The site on ferredoxin:thioredoxin reductase poses a problem of mixed chemistry. Acidic and basic side chains lie close to hydrophobic ones, spread over helices and cysteine-bearing loops, and a binder has to accommodate them all on one surface. The binder here is a 112-residue nanobody (VHH). All structures and outcomes below are computed predictions, and none comes from an experiment.

Target sequence: MSKTKKEKNIEDTRKFVEMVAKKNAWKLTRDVEFLDSIIDGLNANYNRYGYYSCPCRDGDGVKEEDKDIICPCDYCIPDQEEYGHCYCGLYLTQDFYDSGKETQGIPERRPL

Starting nanobody: EVQLVESGGGLVQAGGSLRLSCVASGIIVRLYFLAWYRQPPGNERDWVATIFGYNIHYADSVKGRFTVSRDNAKNTLYLQMNSLEPEDTATYYCWDKWHQIWGQGTLVTVSS

Residues are numbered sequentially along each chain, not by an antibody scheme. Each design is made from, and compared with, the best one so far, called the working design.

## Design 1: position 32

With Y32->K, predicted binding is reduced. The binder's Y32, in CDR1, hydrogen-bonds to D40 on a target helix. Lysine could in principle pair with that acid, but the variant has no reliable pose, which suggests that positive charge is no substitute for the ring and its hydroxyl. The starting nanobody remains the working design.

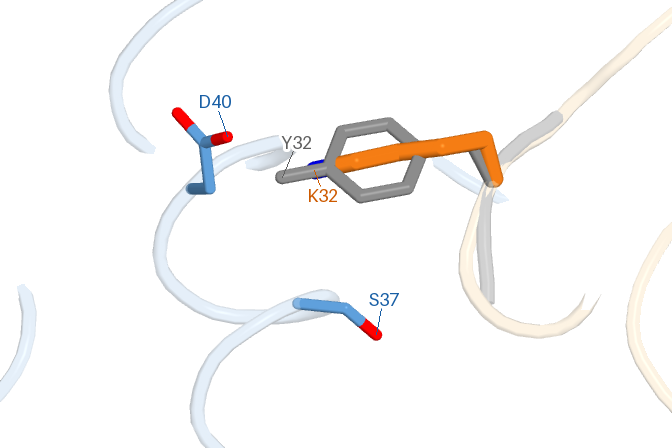
Y32->K laid onto the earlier pose near target S37 and D40, with the old side chain gray, the new one orange and target residues blue. The close-ups each come from a single predicted structure, whose polar contacts are dashed; some don't hold up in repeat predictions, and the text doesn't count them.

## Design 2: position 98

W98->F is disfavored by the calculation. In CDR3, the binder's W98 lies against target S37, G41 and P55 and hydrogen-bonds to the P55 backbone. Phenylalanine keeps an aromatic ring but lacks the indole NH. No dependable pose emerges to show whether that loss is the cause, and W98 stays.

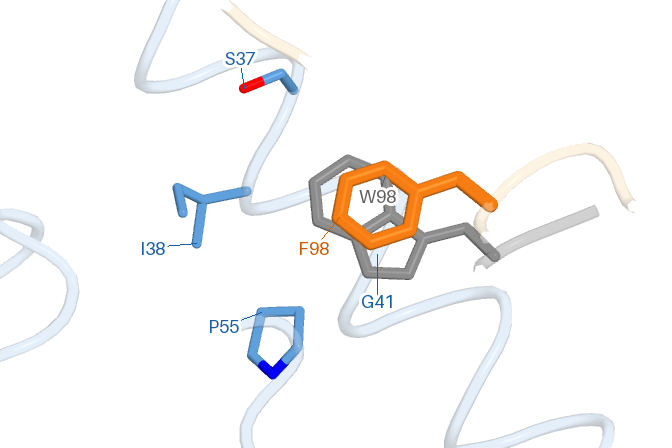
W98->F beside target S37, I38, G41 and P55.

## Design 3: positions 31 and 54

The modelled interaction gets stronger with L31->V + Y54->H. In CDR1, valine keeps leucine's packing on target E33 and F34 and its backbone hydrogen bond to S37, and now packs on S37 too. In CDR2, histidine trades tyrosine's contact with target G105 for a hydrogen bond to the T103 backbone, while still touching Q104.

Nearby, binder I28 gains contact with target E33 and binder Y32 with S37, while binder F33 and N55 lose their packing on target R57 and Y87, respectively. The shorter valine may let CDR1 sit closer to the helix, but neither replacement can be credited alone. Both enter the working design.

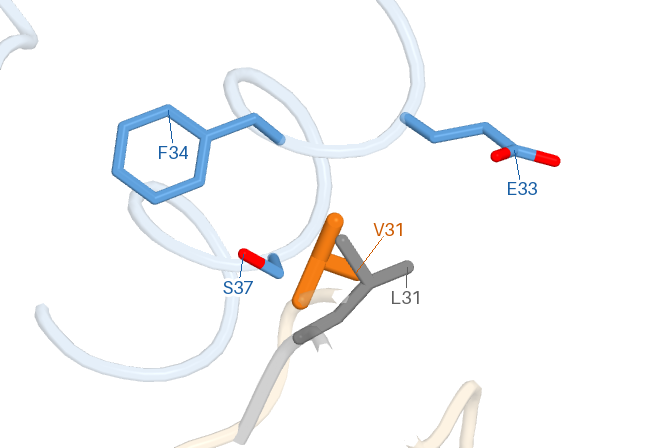
L31->V beside target E33, F34 and S37.

## Design 4: position 97

Computed binding goes down with K97->D. The binder's K97, in CDR3, hydrogen-bonds to the backbone of target R57 and forms a salt bridge with D58. Aspartate instead makes a salt bridge and a backbone hydrogen bond with target R48, and binder H54 picks up target G105. However, the new carboxylate sits close to that of D58, and repulsion plausibly outweighs the gains. K97 is retained.

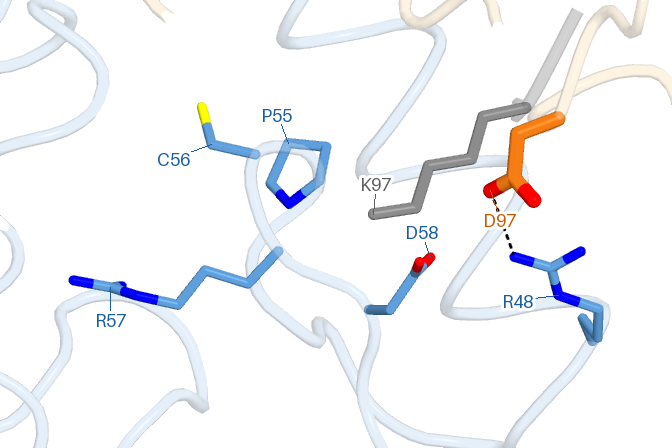
K97->D with target R48 and P55 through D58.

## Design 5: position 30

R30->E is expected to reduce affinity sharply. The binder's R30, in CDR1, forms salt bridges with target D31 and E33. Glutamate would put a negative charge opposite both acids, a likely reason that the variant finds no convincing pose. It is discarded.

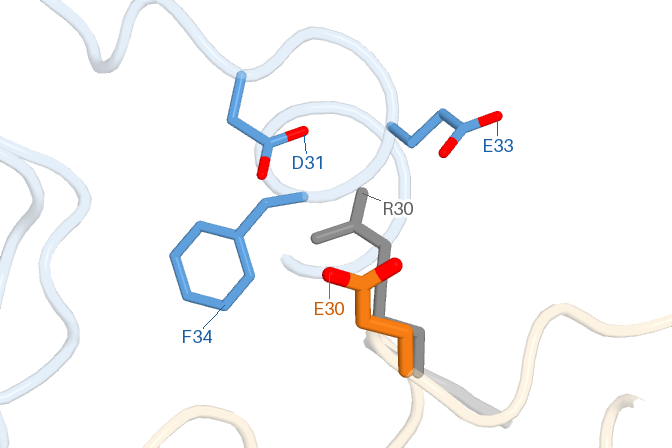
R30->E near target D31, E33 and F34.

## Design 6: position 97

K97->H leaves predicted binding essentially unchanged. Histidine only grazes target R57 and D58, giving up lysine's hydrogen bond and salt bridge at little apparent cost. This suggests that aspartate's problem is the charge it introduces, more than the bonds it removes. The working design keeps K97.

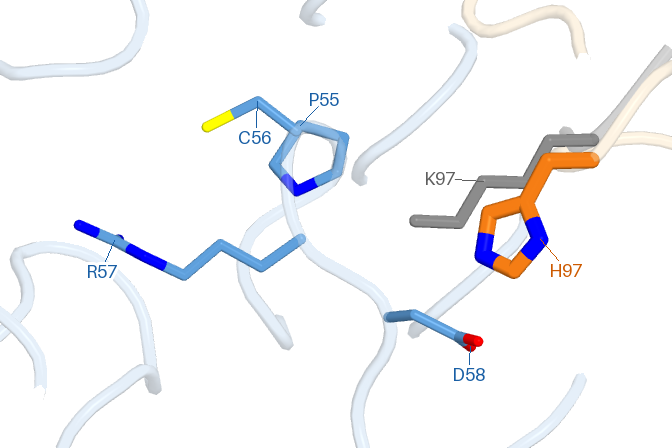
K97->H beside target P55, C56, R57 and D58.

## Design 7: positions 52 and 97

Under F52->R + K97->T, the modelled interaction gets weaker. The binder's F52, in CDR2, rests on a hydrophobic patch of target F34, I38 and C56. Arginine keeps only C56 of these, adding a hydrogen bond to the P55 backbone and a salt bridge with D58. Threonine loses lysine's bonds and just brushes target R48. Since histidine is tolerated at 97, lost packing at 52 is the likelier cause, though the pair does not isolate it. Neither is kept.

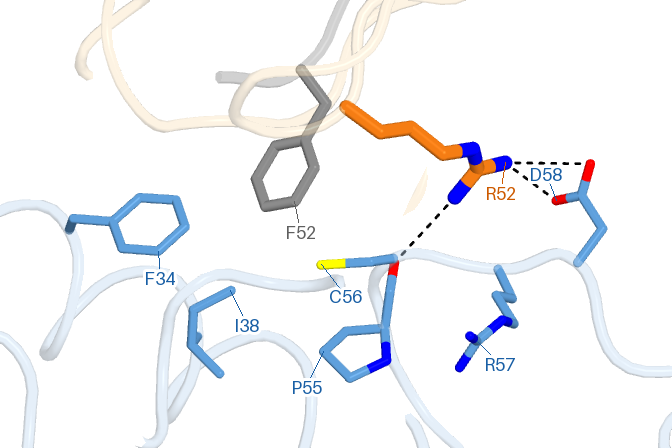
F52->R among target F34, I38 and P55 through D58.

## Design 8: position 55

Predicted binding is improved by N55->T. The binder's N55, in CDR2, makes only glancing contact with target Y87, G105 and I106, and threonine has no persistent partner at all. Neighboring H54 also loses its contacts with target T103 and Q104. The interface contacts therefore do not explain the gain. T55 joins the working design.

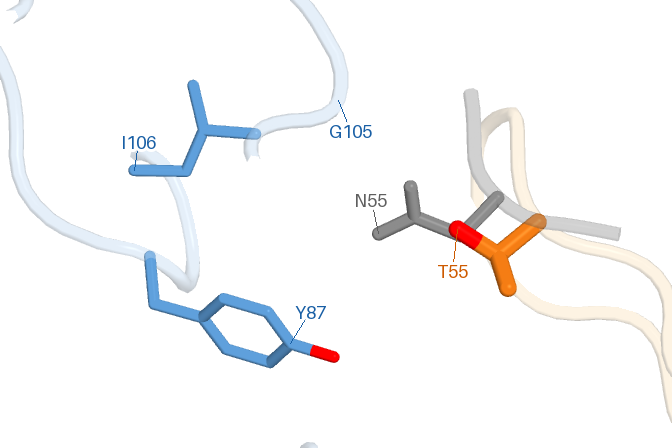
N55->T near target Y87, G105 and I106.

## Design 9: position 31

V31->K is strongly disfavored by the calculation. The binder's V31 fits against target E33, F34 and S37, with a backbone hydrogen bond to the serine, whereas the lysine variant cannot be placed with confidence. Despite the acids nearby, a long, charged side chain probably suits this close-packed spot poorly. Valine stays.

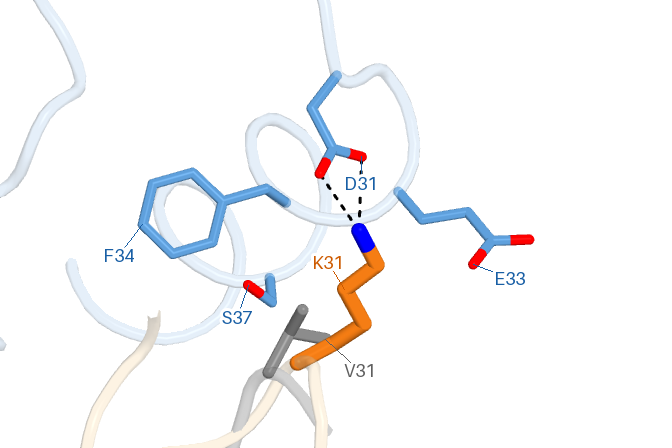
V31->K near target D31, E33, F34 and S37.

## Design 10: position 99

For H99->R, computed binding goes down. The binder's H99, in CDR3, hydrogen-bonds to target D40. Arginine turns this into a salt bridge, and binder H54 regains contact with target Q104, so the contacts offer no clear reason for the decline. The longer side chain may fit less well at an acid that binder Y32 also uses. H99 is retained.

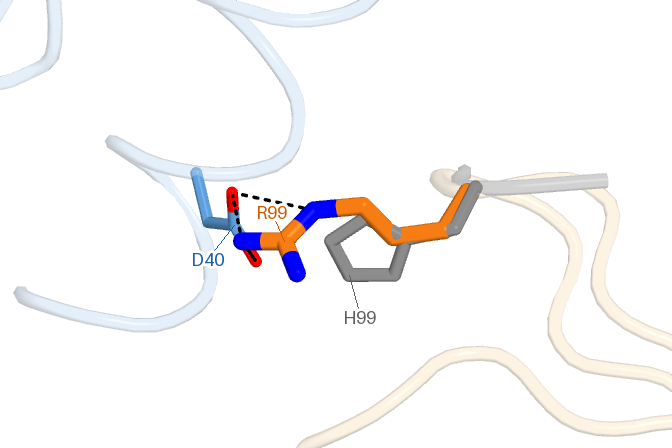
H99->R beside target D40.

## Design 11: position 32

Y32->K, now made in the updated working design, greatly reduces predicted binding. Here the binder's tyrosine packs on target S37 and D40 as well as hydrogen-bonding to D40. Lysine again gives no reliable pose, consistent with a need for both a flat packing surface and a well-placed donor. Y32 stays.

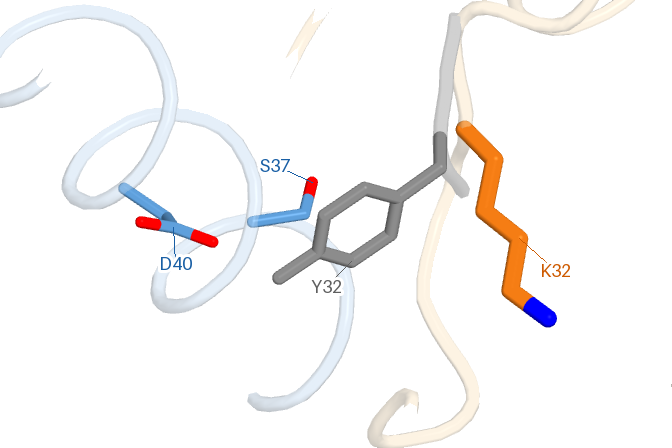
Y32->K laid onto the earlier pose near target S37 and D40.

## Design 12: position 30

The modelled interaction gets much weaker with R30->L. Leucine cannot make arginine's salt bridges to target D31 and E33, and no credible pose is found. Because a neutral side chain fares badly as well as an acidic one, the attraction itself appears to matter, beyond simply avoiding repulsion. The working design keeps R30.

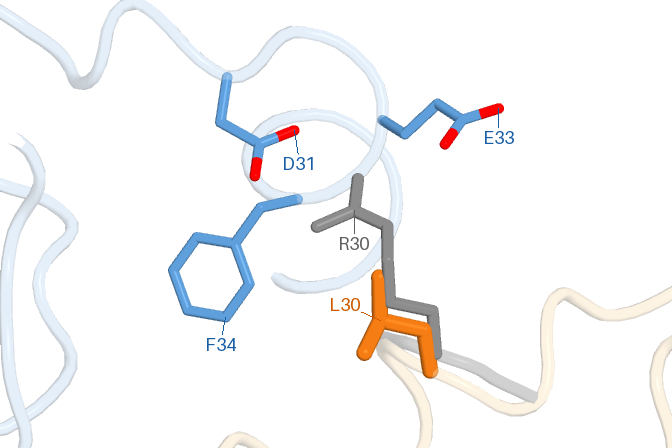
R30->L laid onto the earlier pose near target D31, E33 and F34.

## Design 13: positions 32 and 33

Y32->S + F33->Q is expected to reduce affinity substantially. Serine loses tyrosine's hold on target D40 and scarcely reaches S37. Glutamine exchanges phenylalanine's packing on target C56 for a hydrogen bond to the P55 backbone. Three CDR3 hydrogen bonds also disappear, from binder K97, W98 and H99 to target R57, R48 and D40, respectively. The two CDR1 rings may thus help position CDR3, though their roles cannot be separated here. Both rings stay.

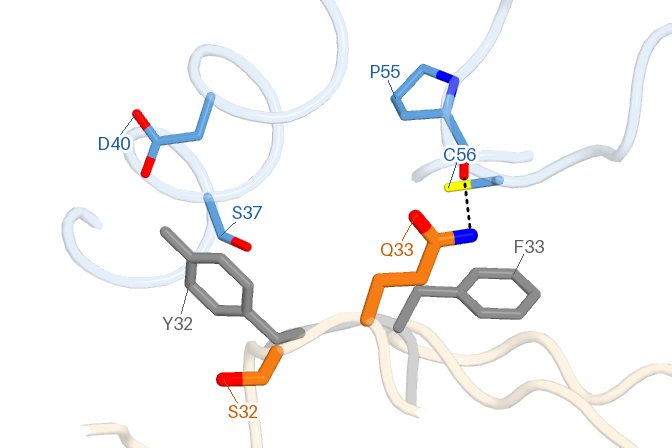
Y32->S + F33->Q with target S37, D40, P55 and C56.

## Design 14: position 98

Computed binding goes up with W98->T. Threonine gives up tryptophan's packing on target S37, I38, G41 and P55, along with the hydrogen bond to P55. It packs on D40 instead and keeps a backbone hydrogen bond to R48. Binder H54 also recovers its contacts with target T103 and Q104.

A small side chain may let the loops settle more comfortably. The indole is evidently dispensable here, so its loss is not enough to explain phenylalanine's poorer result in the starting nanobody. T98 enters the working design.

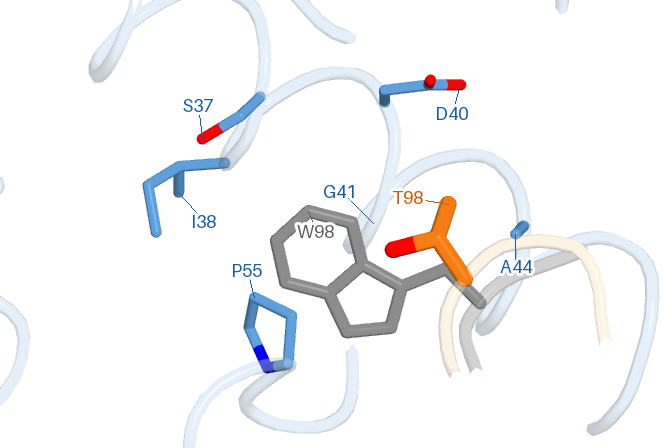
W98->T among target S37, I38, D40, G41, A44 and P55.

## Design 15: position 52

F52->I causes a large drop in predicted binding. The binder's phenylalanine spans target F34, I38 and C56, while the isoleucine variant has no trustworthy pose. Hydrophobicity alone seems insufficient, and the patch probably needs the reach and flat face of a ring, which arginine does not supply either. F52 is retained.

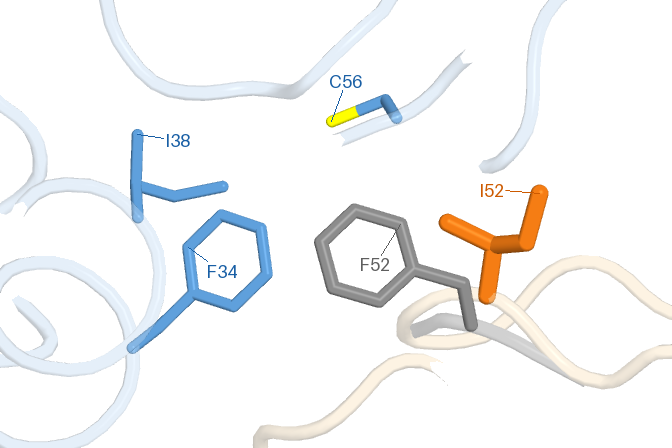
F52->I laid onto the earlier pose near target F34, I38 and C56.

## Design 16: positions 33 and 54

The calculation heavily disfavors F33->Y + H54->D. Beforehand, binder F33 packs on target C56, and binder H54 hydrogen-bonds to the target's T103 backbone and touches Q104. The variant yields no confident placement. The added hydroxyl might crowd the cysteine loop, and aspartate cannot donate a side-chain hydrogen bond as histidine can, but either or both could be responsible. Neither is carried forward.

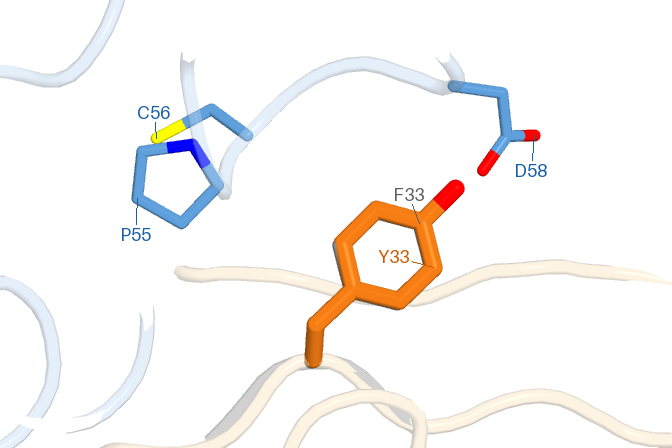
F33->Y laid onto the earlier pose near target P55, C56 and D58.

## What the predictions favor

The best design overall is design 14, carrying L31->V + Y54->H + N55->T + W98->T. Its predicted binding is much improved over the start, with moderate confidence in the modelled interface.

Final nanobody: EVQLVESGGGLVQAGGSLRLSCVASGIIVRVYFLAWYRQPPGNERDWVATIFGHTIHYADSVKGRFTVSRDNAKNTLYLQMNSLEPEDTATYYCWDKTHQIWGQGTLVTVSS

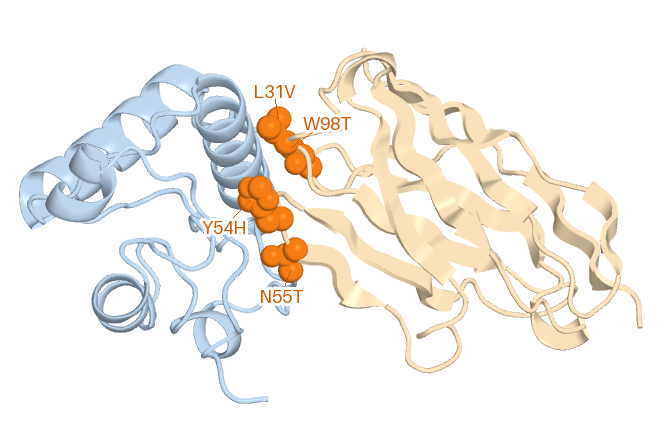
The final complex, with the target pale blue, the binder pale orange and side chains that differ from the start as orange spheres.

The predictions favor a binder anchored by CDR1 and one CDR2 ring. They call for arginine at binder position 30 facing target D31 and E33, a compact hydrophobic residue at 31 against the helix, and tyrosine at 32 reaching target S37 and D40. Phenylalanine at binder 52 covers target F34, I38 and C56. The best design also has phenylalanine at 33 on target C56 and histidine at 54 by the target's T103 loop, although neither position is varied alone.

Around these anchors, modest polar side chains are favored: threonine at binder 55 and 98, and histidine at 99 for target D40. Binder position 97 accepts lysine or histidine. The calculations argue against acids at 30 or 97, stripping the charge from 30, and removing the rings at 32 or 52. They also argue against adding positive charge merely because a target acid is near, since lysine at 31 or 32 and arginine at 99 all reduce predicted binding.